# Designing a minibinder for ribosomal protein uS15

The target is bacterial uS15, an RNA-binding protein of the small ribosomal subunit. Its site is mostly helical and rich in arginine and lysine, with hydrophobic side chains among them.

Target sequence: MPYTGSKQEAIETLQNHEFDTGSTEVQIGVLTTRIVHLTEHLREHKHDHHSRRGLLKLVGKRGSLLRYLREKNPDRYSQVVTTLELRR

Starting binder, 82 residues: MSNEEIAEALLKKMKKMLKLIQEGESFEDADKLYDEIEKKIEKNEEVRKLLKEKVKKEGDPTLIELFLIMMIIVFGESILSQ

Folding the sequences together gives this model.
């Protein structure tokens, strides 16, 4: 089944909002969109290891931005993690 | 090796893979670890279930997301509903 509309709406919300760490949150949203796109691509093209390495780079970059957000605005970090469904 | 021991070894590989990704230096090495982990979780459902629980216990959102991405690529998005 295709990617849920609620997660896509959450991603767009992050991309469109301004906050104290707005630039960081915008970048997290943009990276999340790219990660989703490459994940969908790799489902159909599993052997495209070049794209897979690209996906890993994006995951790493978003992880760094999430760590930065946690340090600078822990409340927003918690909200972003929940919004993007990165919960336990 | 028992399934538990295999899952624990895979958790260590996942953490190493994530470290390589975050450092940005060795994406080829990270990609190799990806293949090793993917092979084991594709072939052995019990190991896959054990690894999922171990990853969740680590509490690192990036590690959790990385595991979920790997699962989606191999099994499709429906795996997330389980």
């Amino acid at each position: 089944m295709p990617y849920t509309g609620s997660k896509q709406e959450a991603i767009e919300t992050l991309q469109n909002h301004e906050f104290d760490t707005g630039s960081t949150e915008v970048q997290i949203g943009v990276l999340t969109t790219r990660i989703v796109h490459l994940t969908e691509h790799l489902r159909e093209h599993k052997h495209d290891h070049h794209s897979r390495r690209g996906l890993l780079k994006l995951v790493g970059k978003r992880g760094s931005l999430l760590r930065y957000l946690r340090e600078k605005n822990p409340d927003r970090y918690s909200q972003v993690v929940t919004t993007l469904e990165l919960r336990r | 090796m028992s399934n538990e021991e295999i899952a624990e070894a895979l958790l260590k590989k996942m953490k190493k893979m994530l470290k390589l990704i975050q450092e940005g230096e060795s994406f080829e090495d990270a990609d190799k670890l990806y293949d090793e982990i993917e092979k084991k979780i594709e072939k052995n459902e019990e190991v896959r279930k054990l690894l999922k629980e171990k990853v969740k216990k680590e509490g690192d959102p990036t590690l959790i997301e990385l595991f979920l991405i790997m699962m989606i690529i191999v099994f499709g998005e429906s795996i997330l509903s389980q």

All structures and effects here are computed, so real binding may differ. Every replacement is in the binder, and each variant is built on, and compared with, the best design so far.

## The binder's helices 2, 3 and 4

What does p.Val74Ile do in helix 4, where valine only grazes the target's Lys46? The predicted effect is neutral, and valine stays. Isoleucine makes the same glancing contact, so its extra carbon probably finds little to rest against.

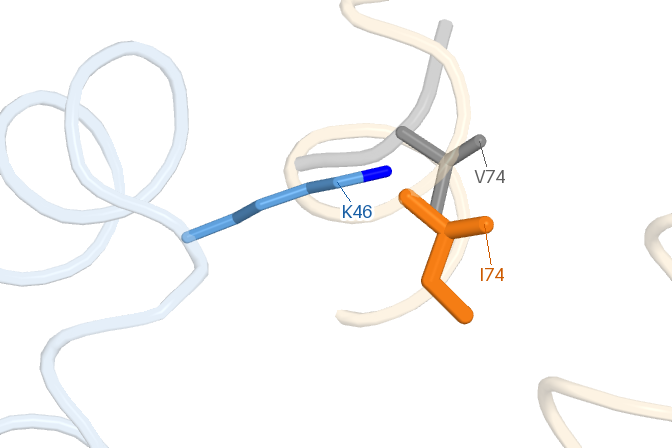
Close-up of p.Val74Ile near the target's Lys46, with the old side chain gray, the new one orange and target residues blue. Dashes in these pictures mark polar contacts in a single prediction; the description keeps to bonds found in a majority of the models.

How does p.Phe27Gln/p.Tyr34Glu fare in helix 2? Phe27 lies against the target's Arg53, Leu56 and Lys57, and Tyr34 against its Arg52 and Leu56. The predicted effect is strongly negative, and the binder can no longer be placed with confidence. Removing both rings may leave the target's Leu56 poorly covered, though neither replacement can be singled out.

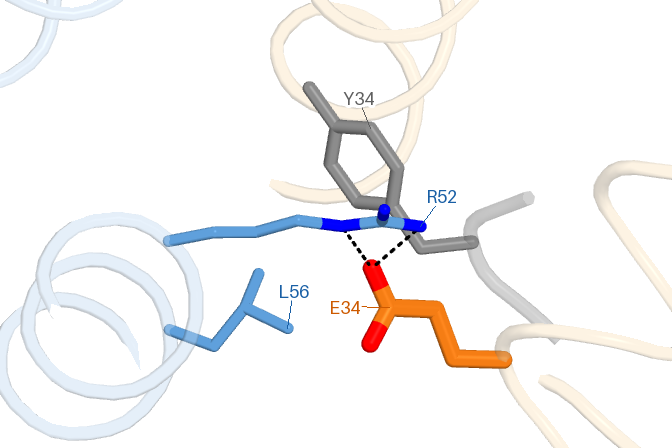
Close-up of p.Tyr34Glu with the target's Arg52 and Leu56.

What follows from p.Glu58Thr, at a helix 3 position with no stable contact with the target? The predicted effect is negligible. Threonine makes no lasting contact either, which likely explains the indifference.

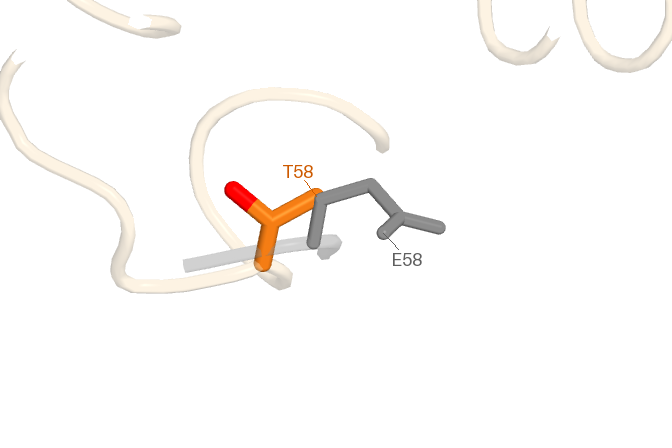
Close-up of p.Glu58Thr, with no target residue near enough to draw.

What about p.Ile73Met, where the helix 4 isoleucine rests on the target's Leu42? Here the predicted effect is large and negative. Methionine still meets Leu42 and adds a backbone hydrogen bond to the target's Lys46, so the contacts do not explain the loss. Perhaps a long, flexible chain fits less well than a compact, branched one.

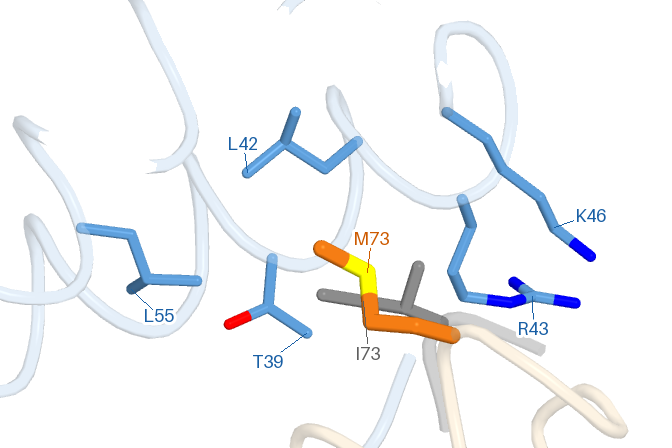
Close-up of p.Ile73Met with the target's Thr39, Leu42, Arg43, Lys46 and Leu55.

How does p.Ile64Trp affect a helix 4 position that leans on Arg88, at the target's end? Its predicted effect is neutral, and it is not kept. Tryptophan leans on the same arginine, suggesting that this edge has room for bulk without rewarding it.

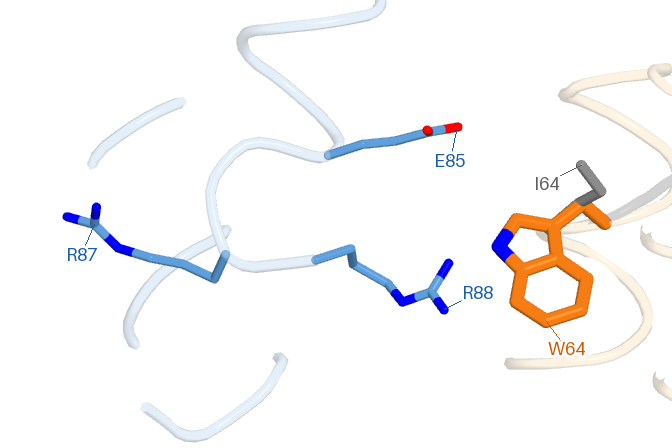
Close-up of p.Ile64Trp with the target's Glu85, Arg87 and Arg88.

## Along helix 4, facing the target's Ile35 to Arg62

What happens with p.Glu65Phe, which replaces a glutamate salt-bridged to the target's Arg62? The predicted effect is positive, and this becomes the best design so far. The ring settles against the target's Ile35 and Arg62, while the binder's Gly76 gains a backbone hydrogen bond to the target's Arg43. Covering nonpolar surface appears to be worth more here than pairing charges.

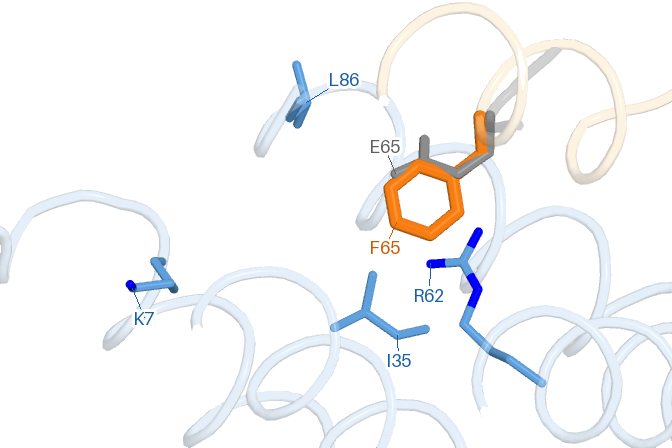
Close-up of p.Glu65Phe with the target's Lys7, Ile35, Arg62 and Leu86.

And p.Leu68Ala/p.Ile73Leu? Leu68 touches the target's Arg88, and Ile73 now rests on its Thr39 and Leu42. Together they have a neutral predicted effect and are set aside. Ala68 loses contact, whereas Leu73 keeps both partners, reaches the target's Arg43 and forms a backbone hydrogen bond to its Lys46. Leucine may be a fair stand-in for isoleucine, although opposing effects could be cancelling.

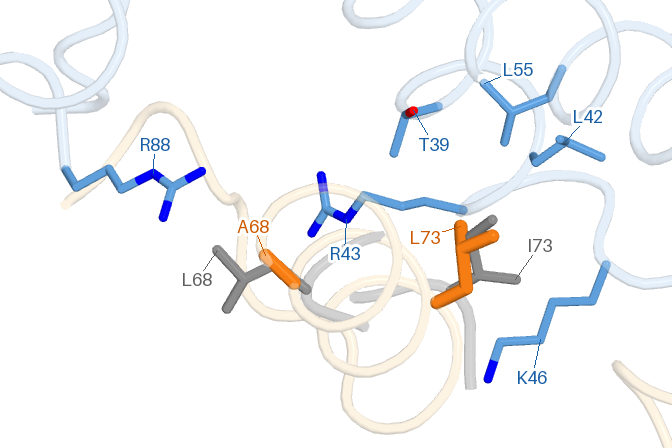
Close-up of p.Leu68Ala/p.Ile73Leu with the target's Thr39, Leu42, Arg43, Lys46, Leu55 and Arg88.

What comes of p.Ile69Ala, where isoleucine sits against the target's Ile35? A negative effect is predicted. Alanine only brushes the target's Thr39, and the binder's Ile21 loses touch with the target's Gly60. The short side chain probably leaves a gap in the hydrophobic contact.

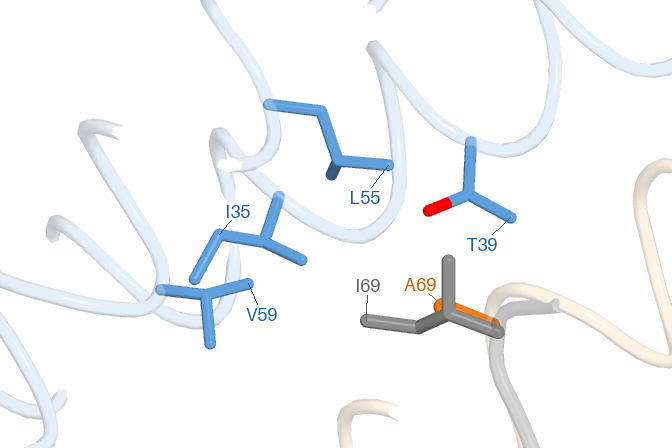
Close-up of p.Ile69Ala with the target's Ile35, Thr39, Leu55 and Val59.

How does p.Glu42Ala/p.Ile73Lys turn out? Glu42, in helix 2, skims the target's Lys46, while Ile73 lies on its Thr39 and Leu42. The predicted effect is sharply negative. Ala42 has no steady partner, and Lys73 gives up the packing and brings a positive charge near the target's Arg52. That repulsion is a plausible cause, but the alanine may contribute too.

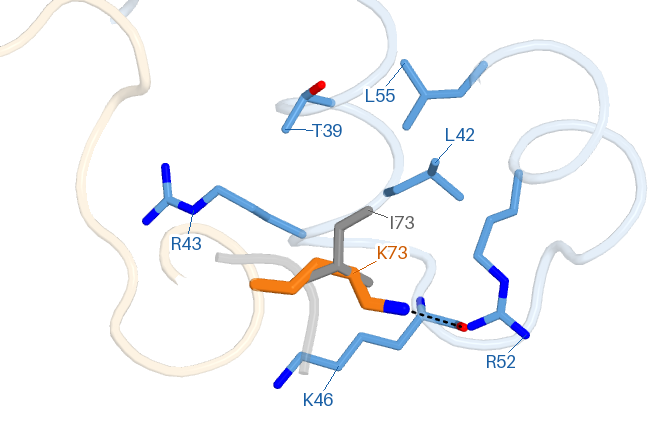
Close-up of p.Ile73Lys with the target's Thr39, Leu42, Arg43, Lys46, Arg52 and Leu55.

What does p.Ile72Thr/p.Val74Ile bring, with Ile72 against the target's Thr39 and Val74 just reaching its Lys46? The pair has a positive predicted effect, and both replacements are carried forward. Thr72 meets the target's Thr39 and Arg43, while Ile74 remains marginal. A smaller, polar residue may suit these polar neighbors. The earlier neutral result for p.Val74Ile points toward threonine, although threonine is not tested alone.

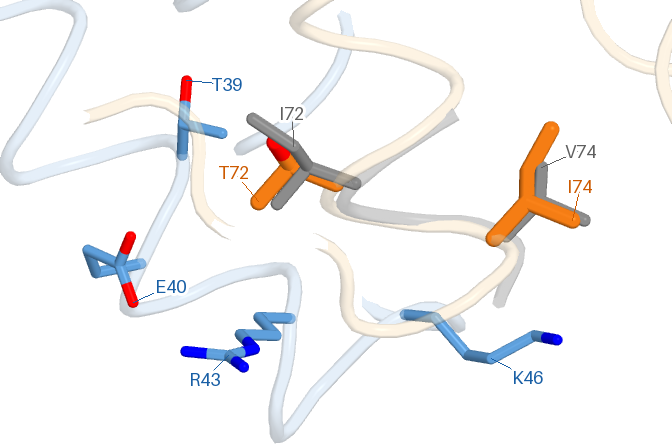
Close-up of p.Ile72Thr/p.Val74Ile with the target's Thr39, Glu40, Arg43 and Lys46.

## Around the target's helix from Arg52 to Arg67

What is the result of p.Phe27Arg, where the ring currently covers the target's Leu56 and Lys57? The predicted effect is neutral, so phenylalanine remains. Arginine lies along Lys57 despite their like charges and no longer touches Leu56. The position may be exposed enough for water to soften the repulsion.

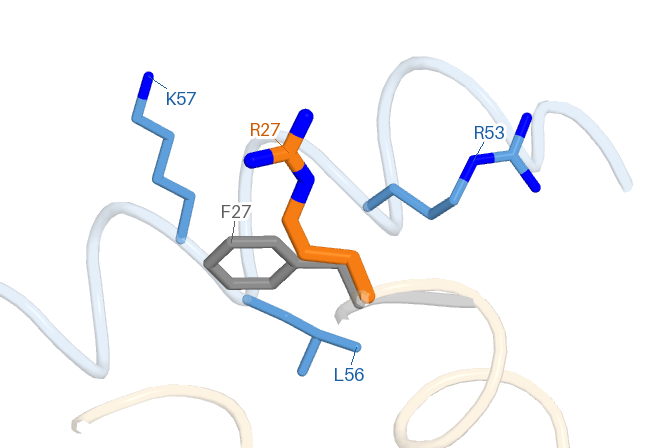
Close-up of p.Phe27Arg with the target's Arg53, Leu56 and Lys57.

How does p.Gln22Glu/p.Asp31Glu compare? Gln22, in helix 1, hydrogen-bonds to the target's Arg67. Asp31, in helix 2, forms salt bridges with the target's Arg52 and Arg53, plus a backbone hydrogen bond to Arg52. The predicted effect is positive, giving a new best design so far. Glu22 makes a salt bridge with Arg67, lies against the target's Gly60 and Gly63, and forms a backbone hydrogen bond with its Ser64. Glu31 retains both bridges. The added charge pair is a likely reason, though this variant cannot separate the replacements.

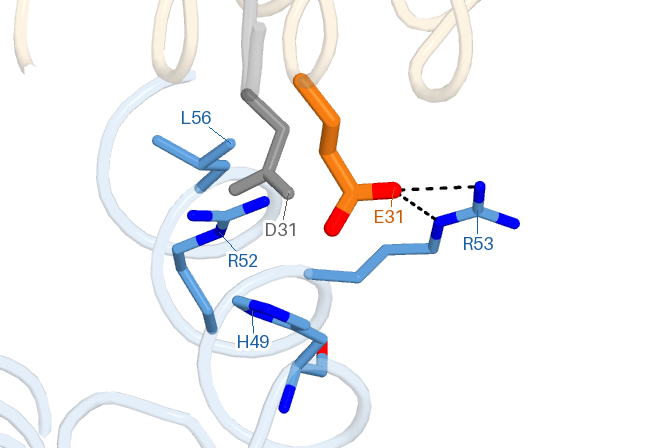
Close-up of p.Asp31Glu with the target's His49, Arg52, Arg53 and Leu56.

What does p.Asp60Asn do to a loop residue that also pairs with the target's Arg67? Little or no effect is predicted. Asparagine loses the salt bridge and finds no other contact. The binder's Glu22 may already be enough of a partner for that arginine.

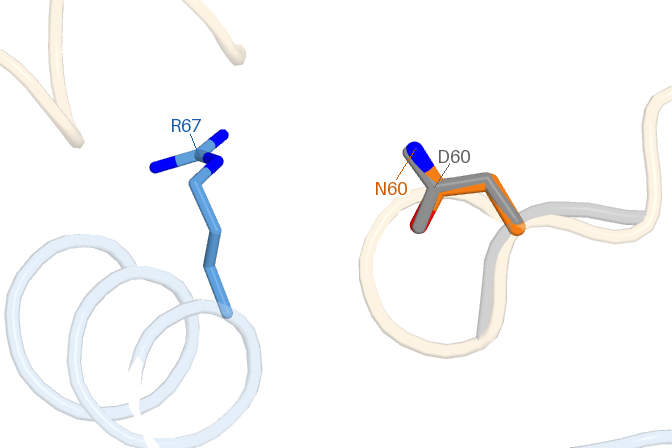
Close-up of p.Asp60Asn with the target's Arg67.

And p.Asp35Ser, at a helix 2 aspartate bridged to the target's Arg52? The predicted effect comes out neutral. Serine hardly reaches the arginine, and the binder's Glu31 loses its bridge to it as well. These charge pairs seem to add little, perhaps because water competes for them.

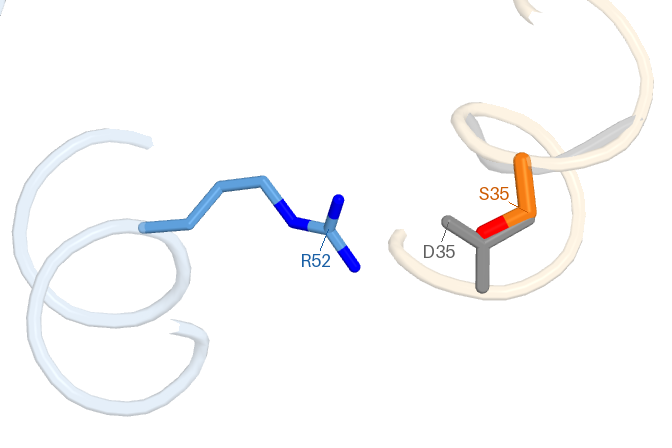
Close-up of p.Asp35Ser with the target's Arg52.

What about p.Phe65Leu, where the helix 4 ring rests on the target's Ile35 and Arg62? In predicted effect it is neutral, and phenylalanine is retained. Leucine keeps Ile35 and trades Arg62 for the target's Val59. The position appears to want a sizeable hydrophobic side chain, aromatic or not.

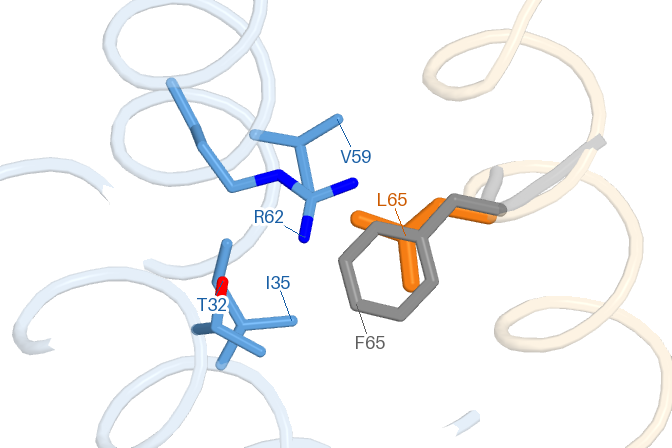
Close-up of p.Phe65Leu with the target's Thr32, Ile35, Val59 and Arg62.

How does p.Phe27Asp fare, with the ring now spanning the target's Arg53, Leu56 and Lys57? The predicted effect is neither positive nor negative. Aspartate gives up Leu56 but forms salt bridges with Arg53 and Lys57. Since position 27 accepts either charge, the failure of p.Phe27Gln/p.Tyr34Glu may owe more to losing Tyr34, or to losing both rings at once.

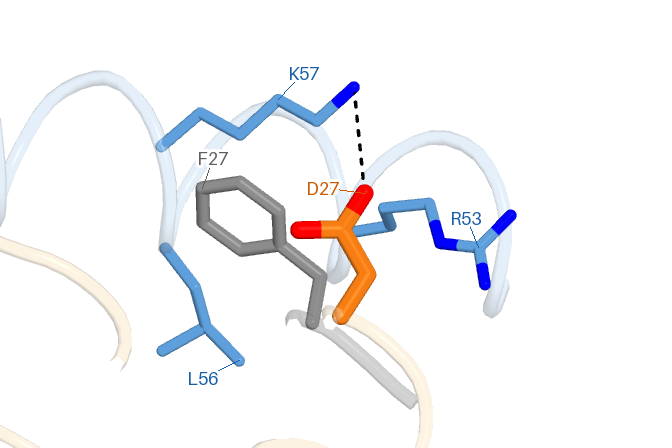
Close-up of p.Phe27Asp with the target's Arg53, Leu56 and Lys57.

What happens when p.Glu31Asp restores the original residue, replacing a glutamate that bridges to the target's Arg52 and Arg53 and lies along the latter? The predicted effect is negligible, and glutamate stays. Aspartate keeps both bridges, though not the packing. Either acid serves, which indicates that Glu22 supplies the gain in p.Gln22Glu/p.Asp31Glu.

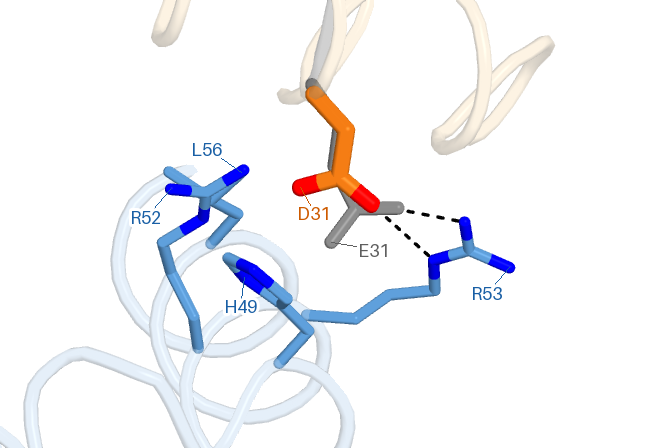
Close-up of p.Glu31Asp with the target's His49, Arg52, Arg53 and Leu56.

What does p.Thr62Val change early in helix 4, where threonine sits on the target's Gly63? The predicted effect is neutral. Valine also reaches the target's Leu66, while the binder's Leu80 loses contact with the target's Val36. The similar shapes of threonine and valine may make them interchangeable here.

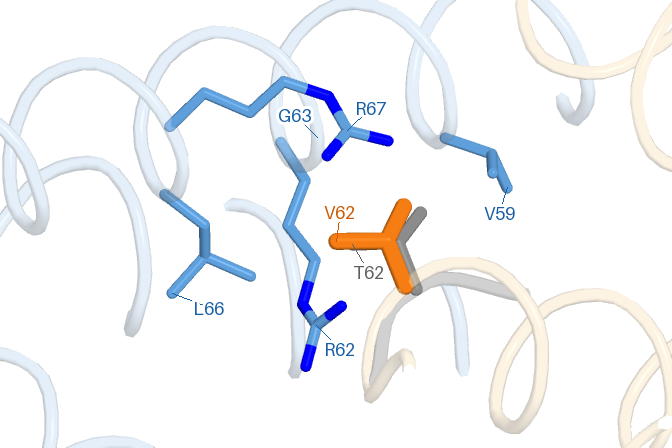
Close-up of p.Thr62Val with the target's Val59, Arg62, Gly63, Leu66 and Arg67.

## The whole interface

The best design overall carries p.Gln22Glu/p.Asp31Glu/p.Glu65Phe/p.Ile72Thr/p.Val74Ile. Its predicted improvement over the start is large, and its interface is modelled with confidence.

Final binder: MSNEEIAEALLKKMKKMLKLIEEGESFEDAEKLYDEIEKKIEKNEEVRKLLKEKVKKEGDPTLIFLFLIMMTIIFGESILSQ

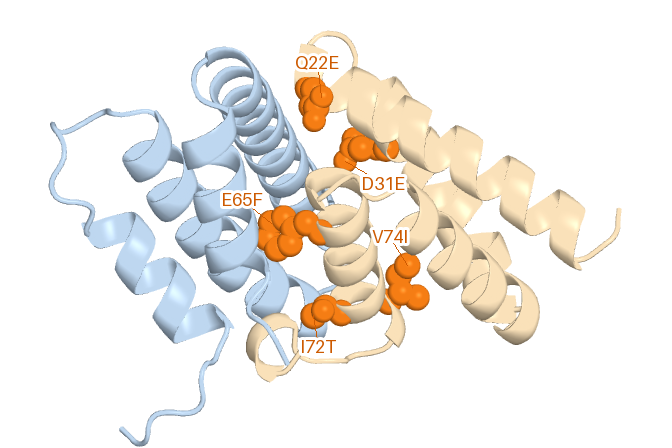
The final complex, with the target pale blue, the binder pale orange and side chains that differ from the start as orange spheres.

What does this target want from a binder? The predictions favor a hydrophobic face on helix 4: phenylalanine or leucine at 65 and isoleucine at 69 against the target's Ile35, and isoleucine, or possibly leucine, at 73 against its Leu42. Beside these, they favor threonine at 72, tested together with Ile74, and glutamate at 22 facing the target's Arg67. Tyr34 is worth keeping against the target's Arg52.

Binder positions 27, 31, 35, 58, 60, 62 and 64 tolerate the single replacements tried, and several salt bridges appear individually dispensable. The predictions argue against shrinking Ile69 to alanine, putting methionine or probably lysine at 73, and replacing the rings at 27 and 34 together with polar side chains.